# Designing an antibody against the PH domain of diacylglycerol kinase delta

The binder covers a loop of the target that carries a phenylalanine, along with neighbouring strands and loops rich in lysine and arginine. The target is the PH domain of mouse diacylglycerol kinase delta, and the binder is an antibody Fv.

Target sequence: TILKEGMLTKQNNSFQRSKRRYFKLRGRTLYYAKTAKSIIFDEVDLTDASVAESSTKNVNNSFTVITPCRKLILCADNRKEMEDWIAALKTVQN

Starting design: VH: QVQLVQSGAEVKKPGSSVKVSCKASGGSSSSSRIYISWVRQAPGQGLEWMGGIITYSGRTNYAQKFQGRVTITADESTSTAYMELSSLRSEDTAVYYCARHNQKTAEVVWGQGTTVTVSS VL: DIQMTQSPSSVSTSVGDRVTITCRASQDIHEDVAWYQQKPGKAPKLLIYDTDDLASGVPSRFSGSGSGTDFTLTISTLQPEDFATYYCQQEEGEPWTFGGGTKVDIK

Structure prediction before any mutation:
């Protein structure tokens, strides 16, 4: 069952360009692709992941997901969506 | 419509420093998130990334190979970025390019290149 | 450093041919690959970013594909203006390394 899905703006680090990706949270895996209809999604294993708000004066509605293998800087379209994503991700951390 | 113009060719002796400028023109938006990268190309060789700068914050990243010898700066008031390479050696002979990356639109614009020749 | 092994190093080909160039990364770089075209005496020009996104103004005969460690640039129907050297670049890990280049020459 999909726990949460939707578009987010994605950056791997602050020096990279940002990009829009469609995200799906299912089980302990975060999936993403260019569109909801994409056939192939990249996968982020959330085992041992941490998630926290990372908003700054210059970057609104941002949260960061860190796993042993990856770091993702994600931005939601508004604060409510950001908080909902953080809450959803925290339910699968444990 | 943004264009990047780099400073002119330079001939340098080993052990000296060079500072290359990269001036943007034609851009009107001050709210754009801009990263300026520096890439060099030795004669007959491929491209080598050196580092870059986020112009609105001044934060930099550098290839470890150049850490300690390269300094990248930006002056937003003149829309100009600079790359300074010190302790020059003959293997630093190359064409040095700047590239302007718009972090929101993915637009990339390159300067014309600056030839730096290091010879005794 | 993440190494980008680009192949072939050169190809002799004809207008109208399909050209395929590959890059292999020494570790997973996800979608963080760009492809550049460079003609002699000129600065590089961005063709493809984020693996398969076409840069503005670039003809649709250019396309990118791949994931993880294996990436491909394809020119579907080579045109006279496409004879150039092509480079891949990863932006996953610093330093943001380029492949060694592929020279596409007229047969």
């Amino acid at each position: 069952t999909i726990l949460k899905e939707g578009m987010l703006t994605k950056q791997n680090n602050s020096f990279q360009r940002s990009k829009r990706r469609y995200f799906k949270l299912r089980g302990r895996t975060l999936y993403y692709a260019k569109t909801a209809k994409s056939i192939i999604f990249d996968e982020v294993d959330l085992t041992d992941a941490s998630v926290a708000e990372s908003s700054t004066k210059n970057v609104n509605n941002s949260f960061t997901v860190i796993t042993p293998c990856r770091k993702l800087i994600l931005c939601a379209d508004n604060r409510k969506e950001m908080e909902d994503w953080i809450a959803a991700l925290k339910t699968v951390q444990n | 419509q943004v264009q990047l113009v780099q400073s002119g060719a330079e001939v340098k002796k080993p052990g000296s420093s060079v500072k290359v400028s990269c001036k943007a023109s034609g851009g009107s938006s001050s709210s754009s998130r801009i990263y300026i990268s520096w890439v060099r190309q030795a004669p007959g060789q491929g491209l080598e990334w050196m580092g870059g700068i986020i112009t609105y914050s001044g934060r930099t990243n550098y290839a470890q190979k150049f850490q300690g010898r390269v300094t990248i700066t930006a002056d937003e008031s003149t829309s100009t970025a600079y790359m300074e390479l010190s302790s020059l050696r003959s293997e630093d002979t190359a064409v040095y390019y700047c590239a302007r990356h718009n972090q929101k639109t993915a637009e990339v614009v390159w300067g014309q290149g600056t030839t730096v020749t290091v010879s005794s | 450093d993440i190494q980008m092994t680009q192949s072939p190093s050169s190809v002799s080909t004809s207008v109208g041919d399909r050209v395929t160039i590959t890059c292999r990364a020494s570790q997973d770089i996800h979608e963080d690959v760009a492809w550049y075209q460079q003609k002699p005496g000129k600065a590089p020009k961005l063709l493809i970013y984020d693996t398969d996104d076409l840069a503005s103004g670039v003809p649709s005969r250019f396309s990118g594909s791949g994931s993880g460690t294996d990436f491909t640039l394809t020119i579907s129907t080579l045109q006279p203006e496409d004879f150039a050297t092509y480079y891949c670049q990863q932006e996953e890990g610093e330093p943001w390394t380029f492949g060694g280049g592929t020279k596409v020459d007229i047969k």

The structures and binding effects here are model predictions, and experiments might show otherwise. Binder residues are labelled heavy or light and numbered sequentially along each chain. Each variant is built on the current lead, the best design so far, and compared with it.

## 1. Heavy Thr55→Leu

Heavy Thr55, in CDR-H2, has no lasting contact with the target. The variant is predicted to associate about as readily as the starting design, which remains the current lead. Leucine makes no steady contact either, so its hydrophobic bulk probably goes unused.

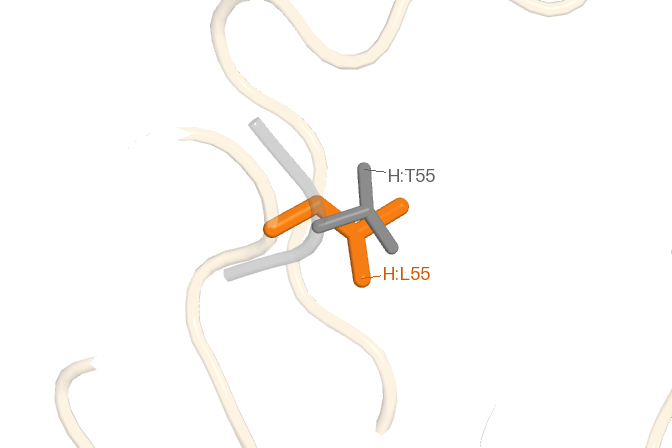
Heavy Thr55→Leu, with the old side chain gray and the new one orange; target residues, blue in the close-ups, are too distant to appear here. Dashes in these pictures mark polar contacts in a single prediction; the discussion ignores those that don't recur across predictions.

## 2. Light His30→Tyr and light Glu31→Trp

In CDR-L1, light His30 hydrogen-bonds to target Arg70. Light Glu31 forms salt bridges with target Lys10 and Lys19 and a hydrogen bond with Tyr32, but lies near the like-charged Asp42.

Under these substitutions, predicted binding is far worse, and both are dropped. The model cannot place the variant reliably. Lost charge pairing or added bulk could be responsible.

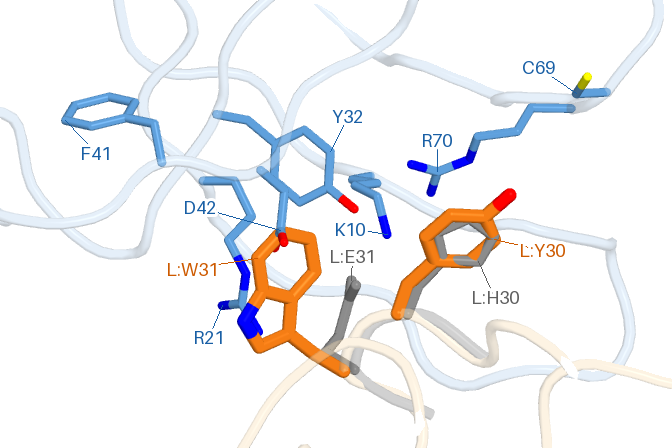
Light His30→Tyr and Glu31→Trp laid onto the earlier pose, near target Lys10, Arg21, Tyr32, Asp42 and Arg70.

## 3. Heavy Arg59→Glu

Heavy Arg59, in CDR-H2, rests against target Phe15. I'd call the substitution neutral for predicted binding, and it is not kept. Glutamate still touches the ring and hydrogen-bonds to target Ser14. Both side chains have aliphatic stems, which may matter more here than charge.

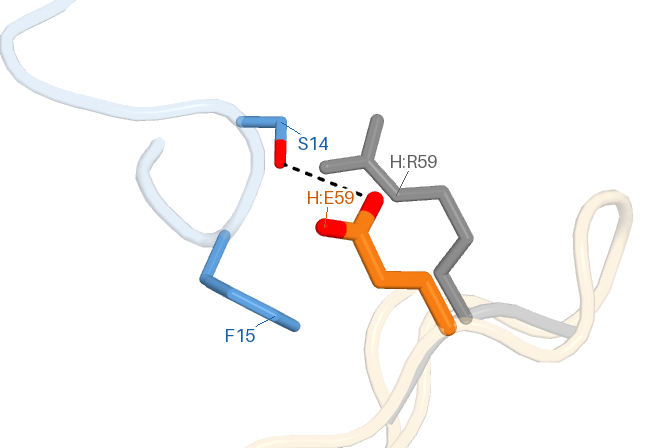
Heavy Arg59→Glu beside target Ser14 and Phe15.

## 4. Light Tyr49→Lys

Light Tyr49, a framework residue, lies against target Arg17. The variant is expected to associate about as readily as the current lead, which stays. Lysine keeps that contact, while heavy Arg33 gains a hydrogen bond to target Gln11 and heavy Ala106 meets Arg17. An aromatic ring seems unnecessary here.

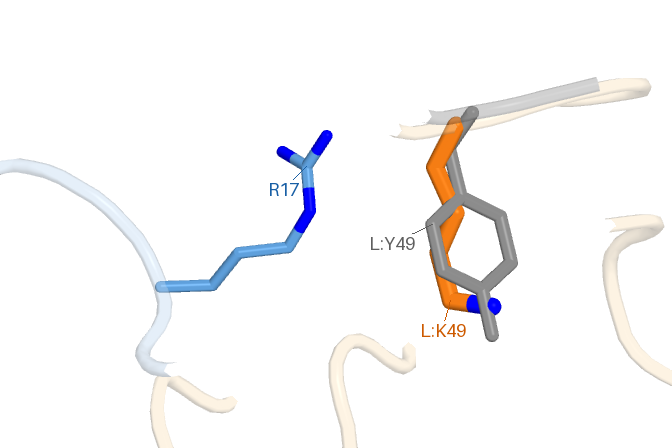
Light Tyr49→Lys beside target Arg17.

## 5. Light Glu91→Asp

Light Glu91, in CDR-L3, has a backbone hydrogen bond with target Gln16 and a salt bridge with Arg17. Under this substitution, predicted binding is better, and the variant becomes the current lead.

Aspartate makes backbone hydrogen bonds with both target Asn13 and Gln16. The salt bridge goes, and heavy Gln103 stops leaning on target Gln16 and Arg17. The shorter acid may let CDR-L3 fit the loop more closely.

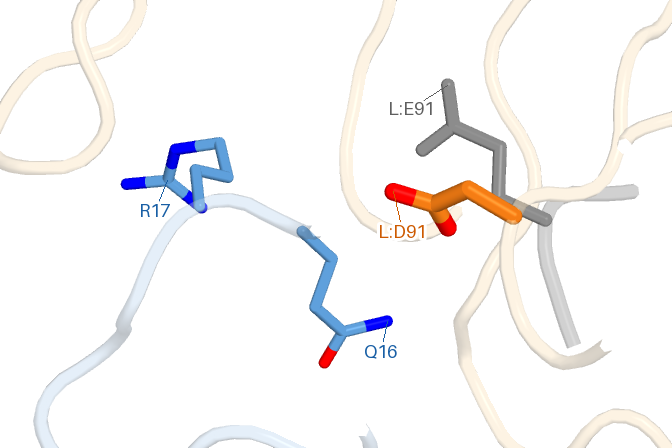
Light Glu91→Asp beside target Gln16 and Arg17.

## 6. Heavy Ala106→Asp and light Tyr49→Glu

Heavy Ala106, in CDR-H3, grazes target Arg17, and light Tyr49 rests against it. I'd call the pair a heavy loser for predicted binding, and neither is kept. No reliable pose emerges. Acids beside an arginine look attractive, but two close together may repel each other or be costly to bury.

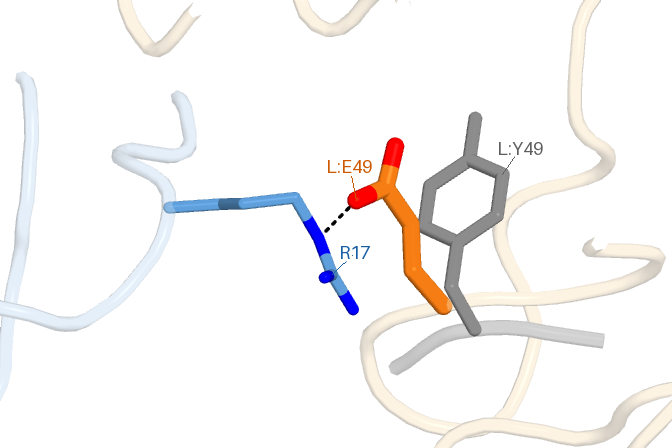
The light Tyr49→Glu substitution beside target Arg17.

## 7. Light Glu92→His

Light Glu92, in CDR-L3, hydrogen-bonds to target Asn12 and has a backbone hydrogen bond with Asn13. The variant is predicted to associate far less readily and is discarded.

Histidine holds no steady contact, and light Asp32 loses its hydrogen bond to target Gln16. New contacts elsewhere, including a salt bridge from light Asp50 to target Arg21, apparently cannot replace this hold on the loop.

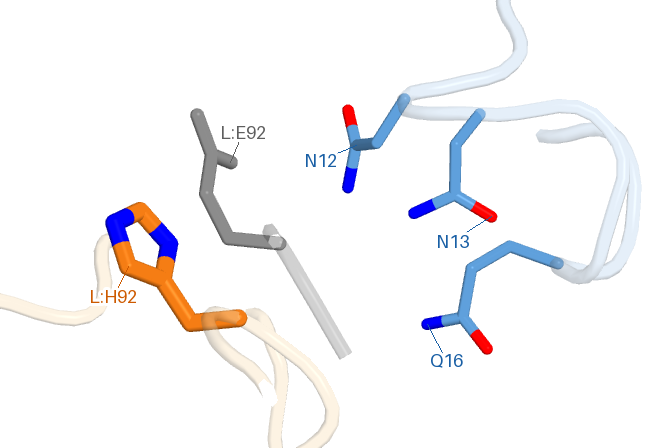
Light Glu92→His near target Asn12, Asn13 and Gln16.

## 8. Heavy Ser30→Asp and heavy Tyr35→Leu

In CDR-H1, heavy Ser30 has no steady target contact, while heavy Tyr35 presses against target Phe15. Under the pair, computed binding is better, and both substitutions enter the current lead.

Heavy Asp30 remains out of contact, and heavy Leu35 still meets Phe15. Heavy Ser32 and Arg33 now engage target Asn58, and Arg33 hydrogen-bonds to target Ser18, although heavy Gln103 loses a bond there. CDR-H1 may have settled into a better position, but neither substitution can be credited alone.

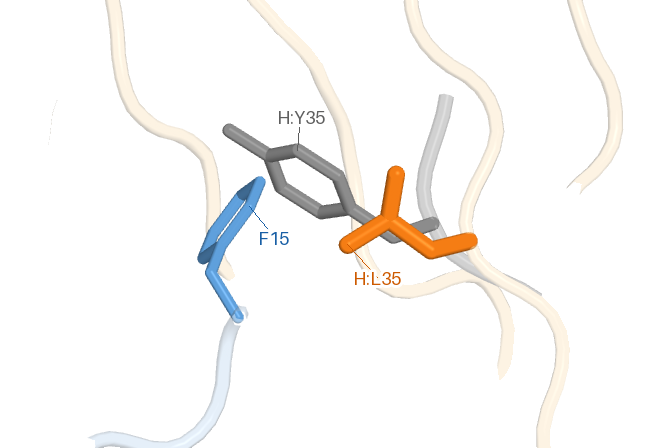
The heavy Tyr35→Leu substitution beside target Phe15.

## 9. Heavy His101→Gln

Heavy His101, in CDR-H3, makes no lasting target contact. I'd call this substitution a big loser for predicted binding, and it is dropped. Glutamine reaches target Arg17, and heavy Gln103 regains a backbone hydrogen bond with target Ser18. These gains do not explain the result; histidine may support the shape of CDR-H3.

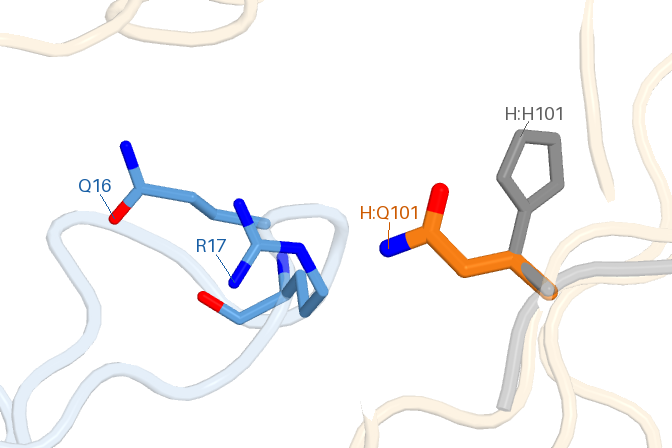
Heavy His101→Gln near target Gln16 and Arg17.

## 10. Heavy Arg59→Glu and light Glu31→Asp

In the current lead, heavy Arg59 hydrogen-bonds to target Ser14 and touches Phe15. Light Glu31 now pairs with target Arg21, still close to Asp42. The variant is expected to associate more readily, and both substitutions are carried forward.

Heavy Glu59 keeps both contacts. Light Asp31 keeps the salt bridge without crowding target Asp42, so reduced repulsion is a plausible reason. Heavy Arg59→Glu alone was neutral, which points toward light Asp31, though that comparison used an earlier design.

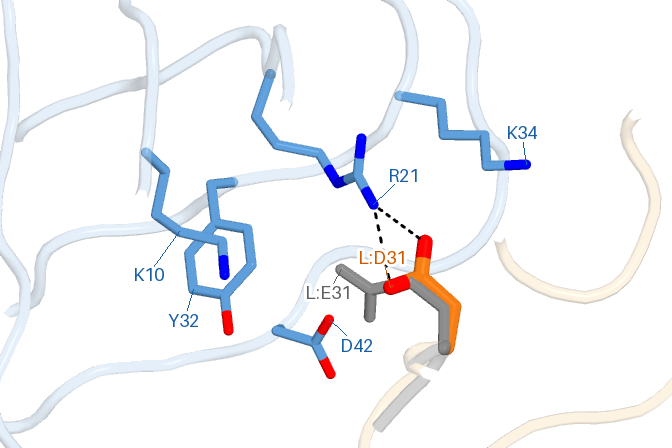
The light Glu31→Asp substitution among target Lys10, Arg21, Tyr32, Lys34 and Asp42.

## 11. Heavy Leu35→Tyr and light Asp32→Thr

Heavy Leu35 touches target Phe15. Light Asp32, in CDR-L1, hydrogen-bonds to target Asn12 and Gln16 and forms a salt bridge with Lys19. Under these substitutions, modelled binding is far worse, and the current lead stands.

The restored tyrosine still meets Phe15, but threonine merely rests against Lys19, and light His30 loses its bond to target Arg70. Removing a well-connected carboxylate probably hurts, though the reversion may contribute.

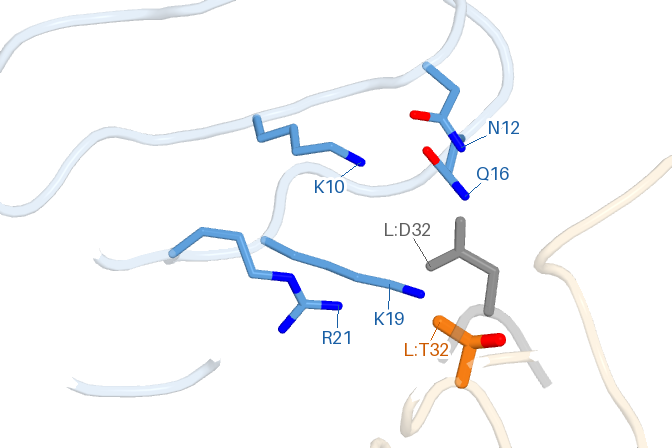
The light Asp32→Thr substitution near target Asn12, Gln16, Lys19 and Arg21.

## 12. Heavy Glu59→Pro and heavy Thr60→His

Heavy Glu59 contacts target Ser14 and Phe15, while heavy Thr60 only brushes Phe15. I'd call the pair a major loser for predicted binding, and it is rejected.

Both new residues hardly reach the ring. The Ser14 bond disappears, as do hydrogen bonds from heavy Ser32 and Arg33 to the target. Proline may distort the backbone beside Phe15, although histidine's part is unknown.

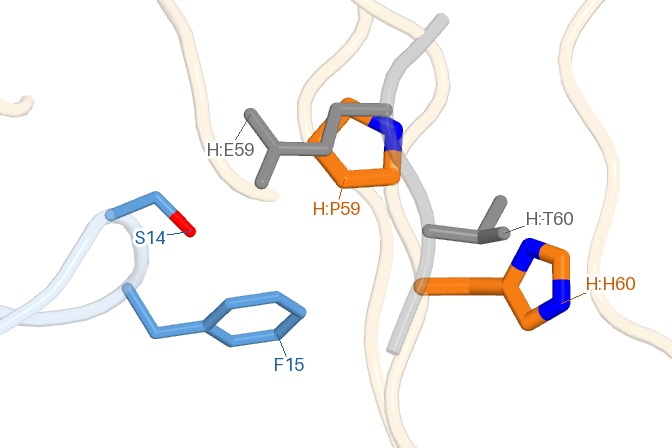
Heavy Glu59→Pro and Thr60→His near target Ser14 and Phe15.

## 13. Light Asp31→Glu and light Glu92→Tyr

Light Asp31 pairs with target Arg21, and light Glu92 has backbone and side-chain hydrogen bonds with target Asn12. The variant is predicted to associate less readily, so neither substitution stays.

Light Glu31 lies against target Phe41, leaving Arg21 to light Asp32, which loses its bond to Asn12. Light Tyr92 keeps only the backbone bond. A looser hold on Asn12 may account for part of the decline.

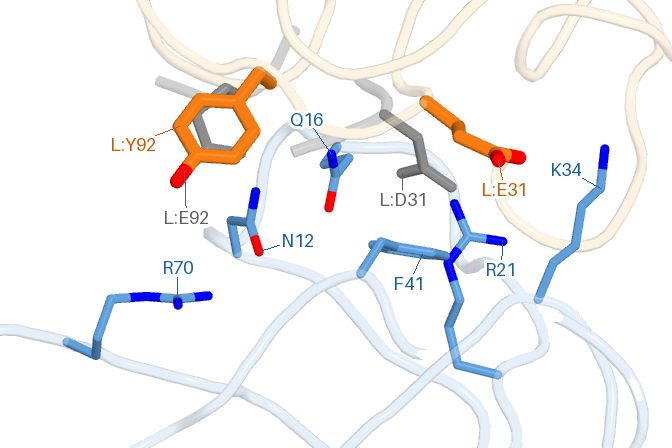
Light Asp31→Glu and Glu92→Tyr near target Asn12, Arg21, Lys34 and Phe41.

## 14. Heavy Gly52→Lys and light Asp91→Ser

Heavy Gly52, in CDR-H2, skims target Phe15. Light Asp91 has a backbone hydrogen bond with target Gln16 and, by now, a salt bridge with Lys19. Under the pair, predicted binding is far worse, and both are discarded.

Lysine presses against Phe15, while serine keeps only the backbone bond. Light Asp32 and Glu92 each lose a bond to target Asn12. Crowding around the ring, the missing charge, or both could be responsible.

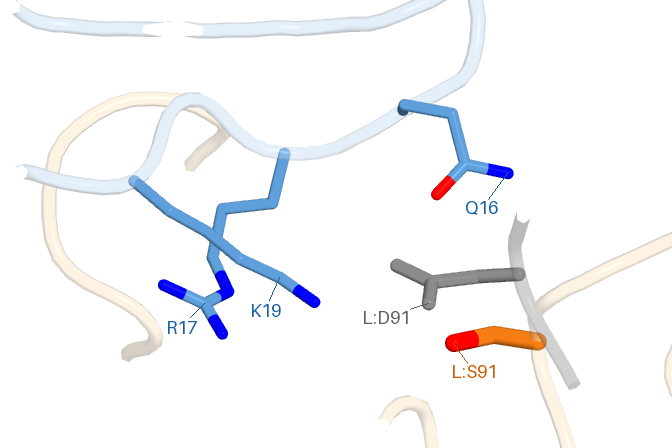
The light Asp91→Ser substitution near target Gln16, Arg17 and Lys19.

## 15. Heavy Glu59→Met and heavy Gln103→Trp

Heavy Glu59 hydrogen-bonds to target Ser14 and touches Phe15. Heavy Gln103, in CDR-H3, hydrogen-bonds to the backbone of target Ser14, Phe15 and Ser18. I'd call the pair a large setback for predicted binding, and it is not adopted.

Both new residues touch Phe15, and tryptophan also meets target Gln16, but all those hydrogen bonds vanish and light Trp96 leaves the ring. Hydrophobic bulk seems a poor replacement for polar partners to this loop.

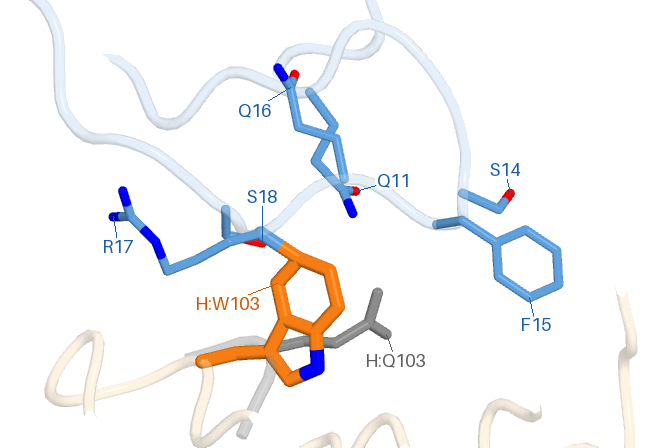
The heavy Gln103→Trp substitution beside target Gln11 and the loop from Ser14 to Ser18.

## 16. Heavy Thr105→Pro and light Asp31→Phe

Heavy Thr105, in CDR-H3, just reaches target Arg17, and light Asp31 pairs with target Arg21. The variant is expected to associate far less readily, and the current lead is retained.

Proline grazes target Ser18, while phenylalanine lies against Lys34 and light Asp32 takes over Arg21. Heavy Arg33 loses its contacts with target Gln11, Ser18 and Asn58. The lost acid and a stiffened CDR-H3 are both plausible causes.

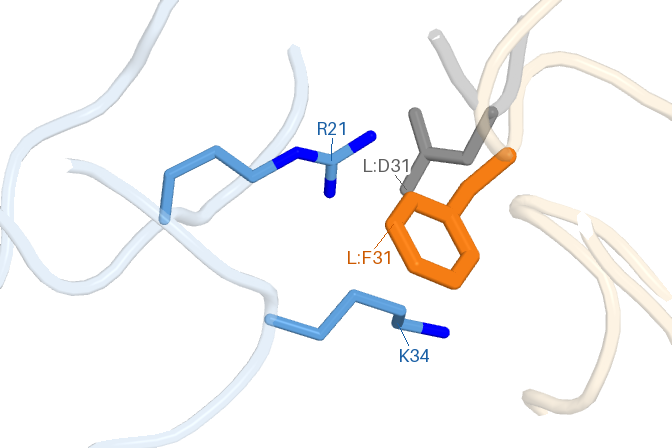
The light Asp31→Phe substitution near target Arg21 and Lys34.

## What this target wants

The best design comes from variant 10 and carries heavy Ser30→Asp, Tyr35→Leu and Arg59→Glu with light Glu31→Asp and Glu91→Asp. Its predicted binding is far better than the starting design's, and its interface is modelled with confidence.

Final design: VH: QVQLVQSGAEVKKPGSSVKVSCKASGGSSDSSRILISWVRQAPGQGLEWMGGIITYSGETNYAQKFQGRVTITADESTSTAYMELSSLRSEDTAVYYCARHNQKTAEVVWGQGTTVTVSS VL: DIQMTQSPSSVSTSVGDRVTITCRASQDIHDDVAWYQQKPGKAPKLLIYDTDDLASGVPSRFSGSGSGTDFTLTISTLQPEDFATYYCQQDEGEPWTFGGGTKVDIK

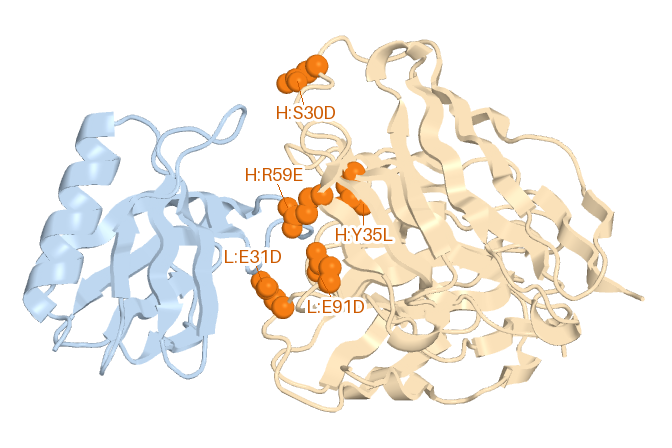
The whole final complex, with the target pale blue, the binder pale orange and the side chains that differ from the start as orange spheres.

The predictions favor enclosing target Phe15 with hydrophobic heavy Leu35, heavy Ile54 and light Trp96, helped by heavy Glu59 and Asn61. They favor polar partners for the rest of that loop: heavy Gln103 for its backbone, light Asp32 and Glu92 for target Asn12, and heavy Arg33 for target Gln11 and Ser18.

Opposite the basic surface, they favor short acids on the light chain. Light Asp31 meets target Arg21, light Asp32 and Asp91 meet Lys19, light Asp50 reaches Arg17, Lys19 and Arg21, and light Asp52 and Asp53 meet Lys34.

They argue against replacing heavy His101 with glutamine or light Glu92 with histidine. On the weaker evidence of paired substitutions, they also disfavor aromatics at light 31 or heavy 103, neutral residues at light 32 or 91, lysine at heavy 52, proline at heavy 59 or 105, and extra acids crowded around target Arg17.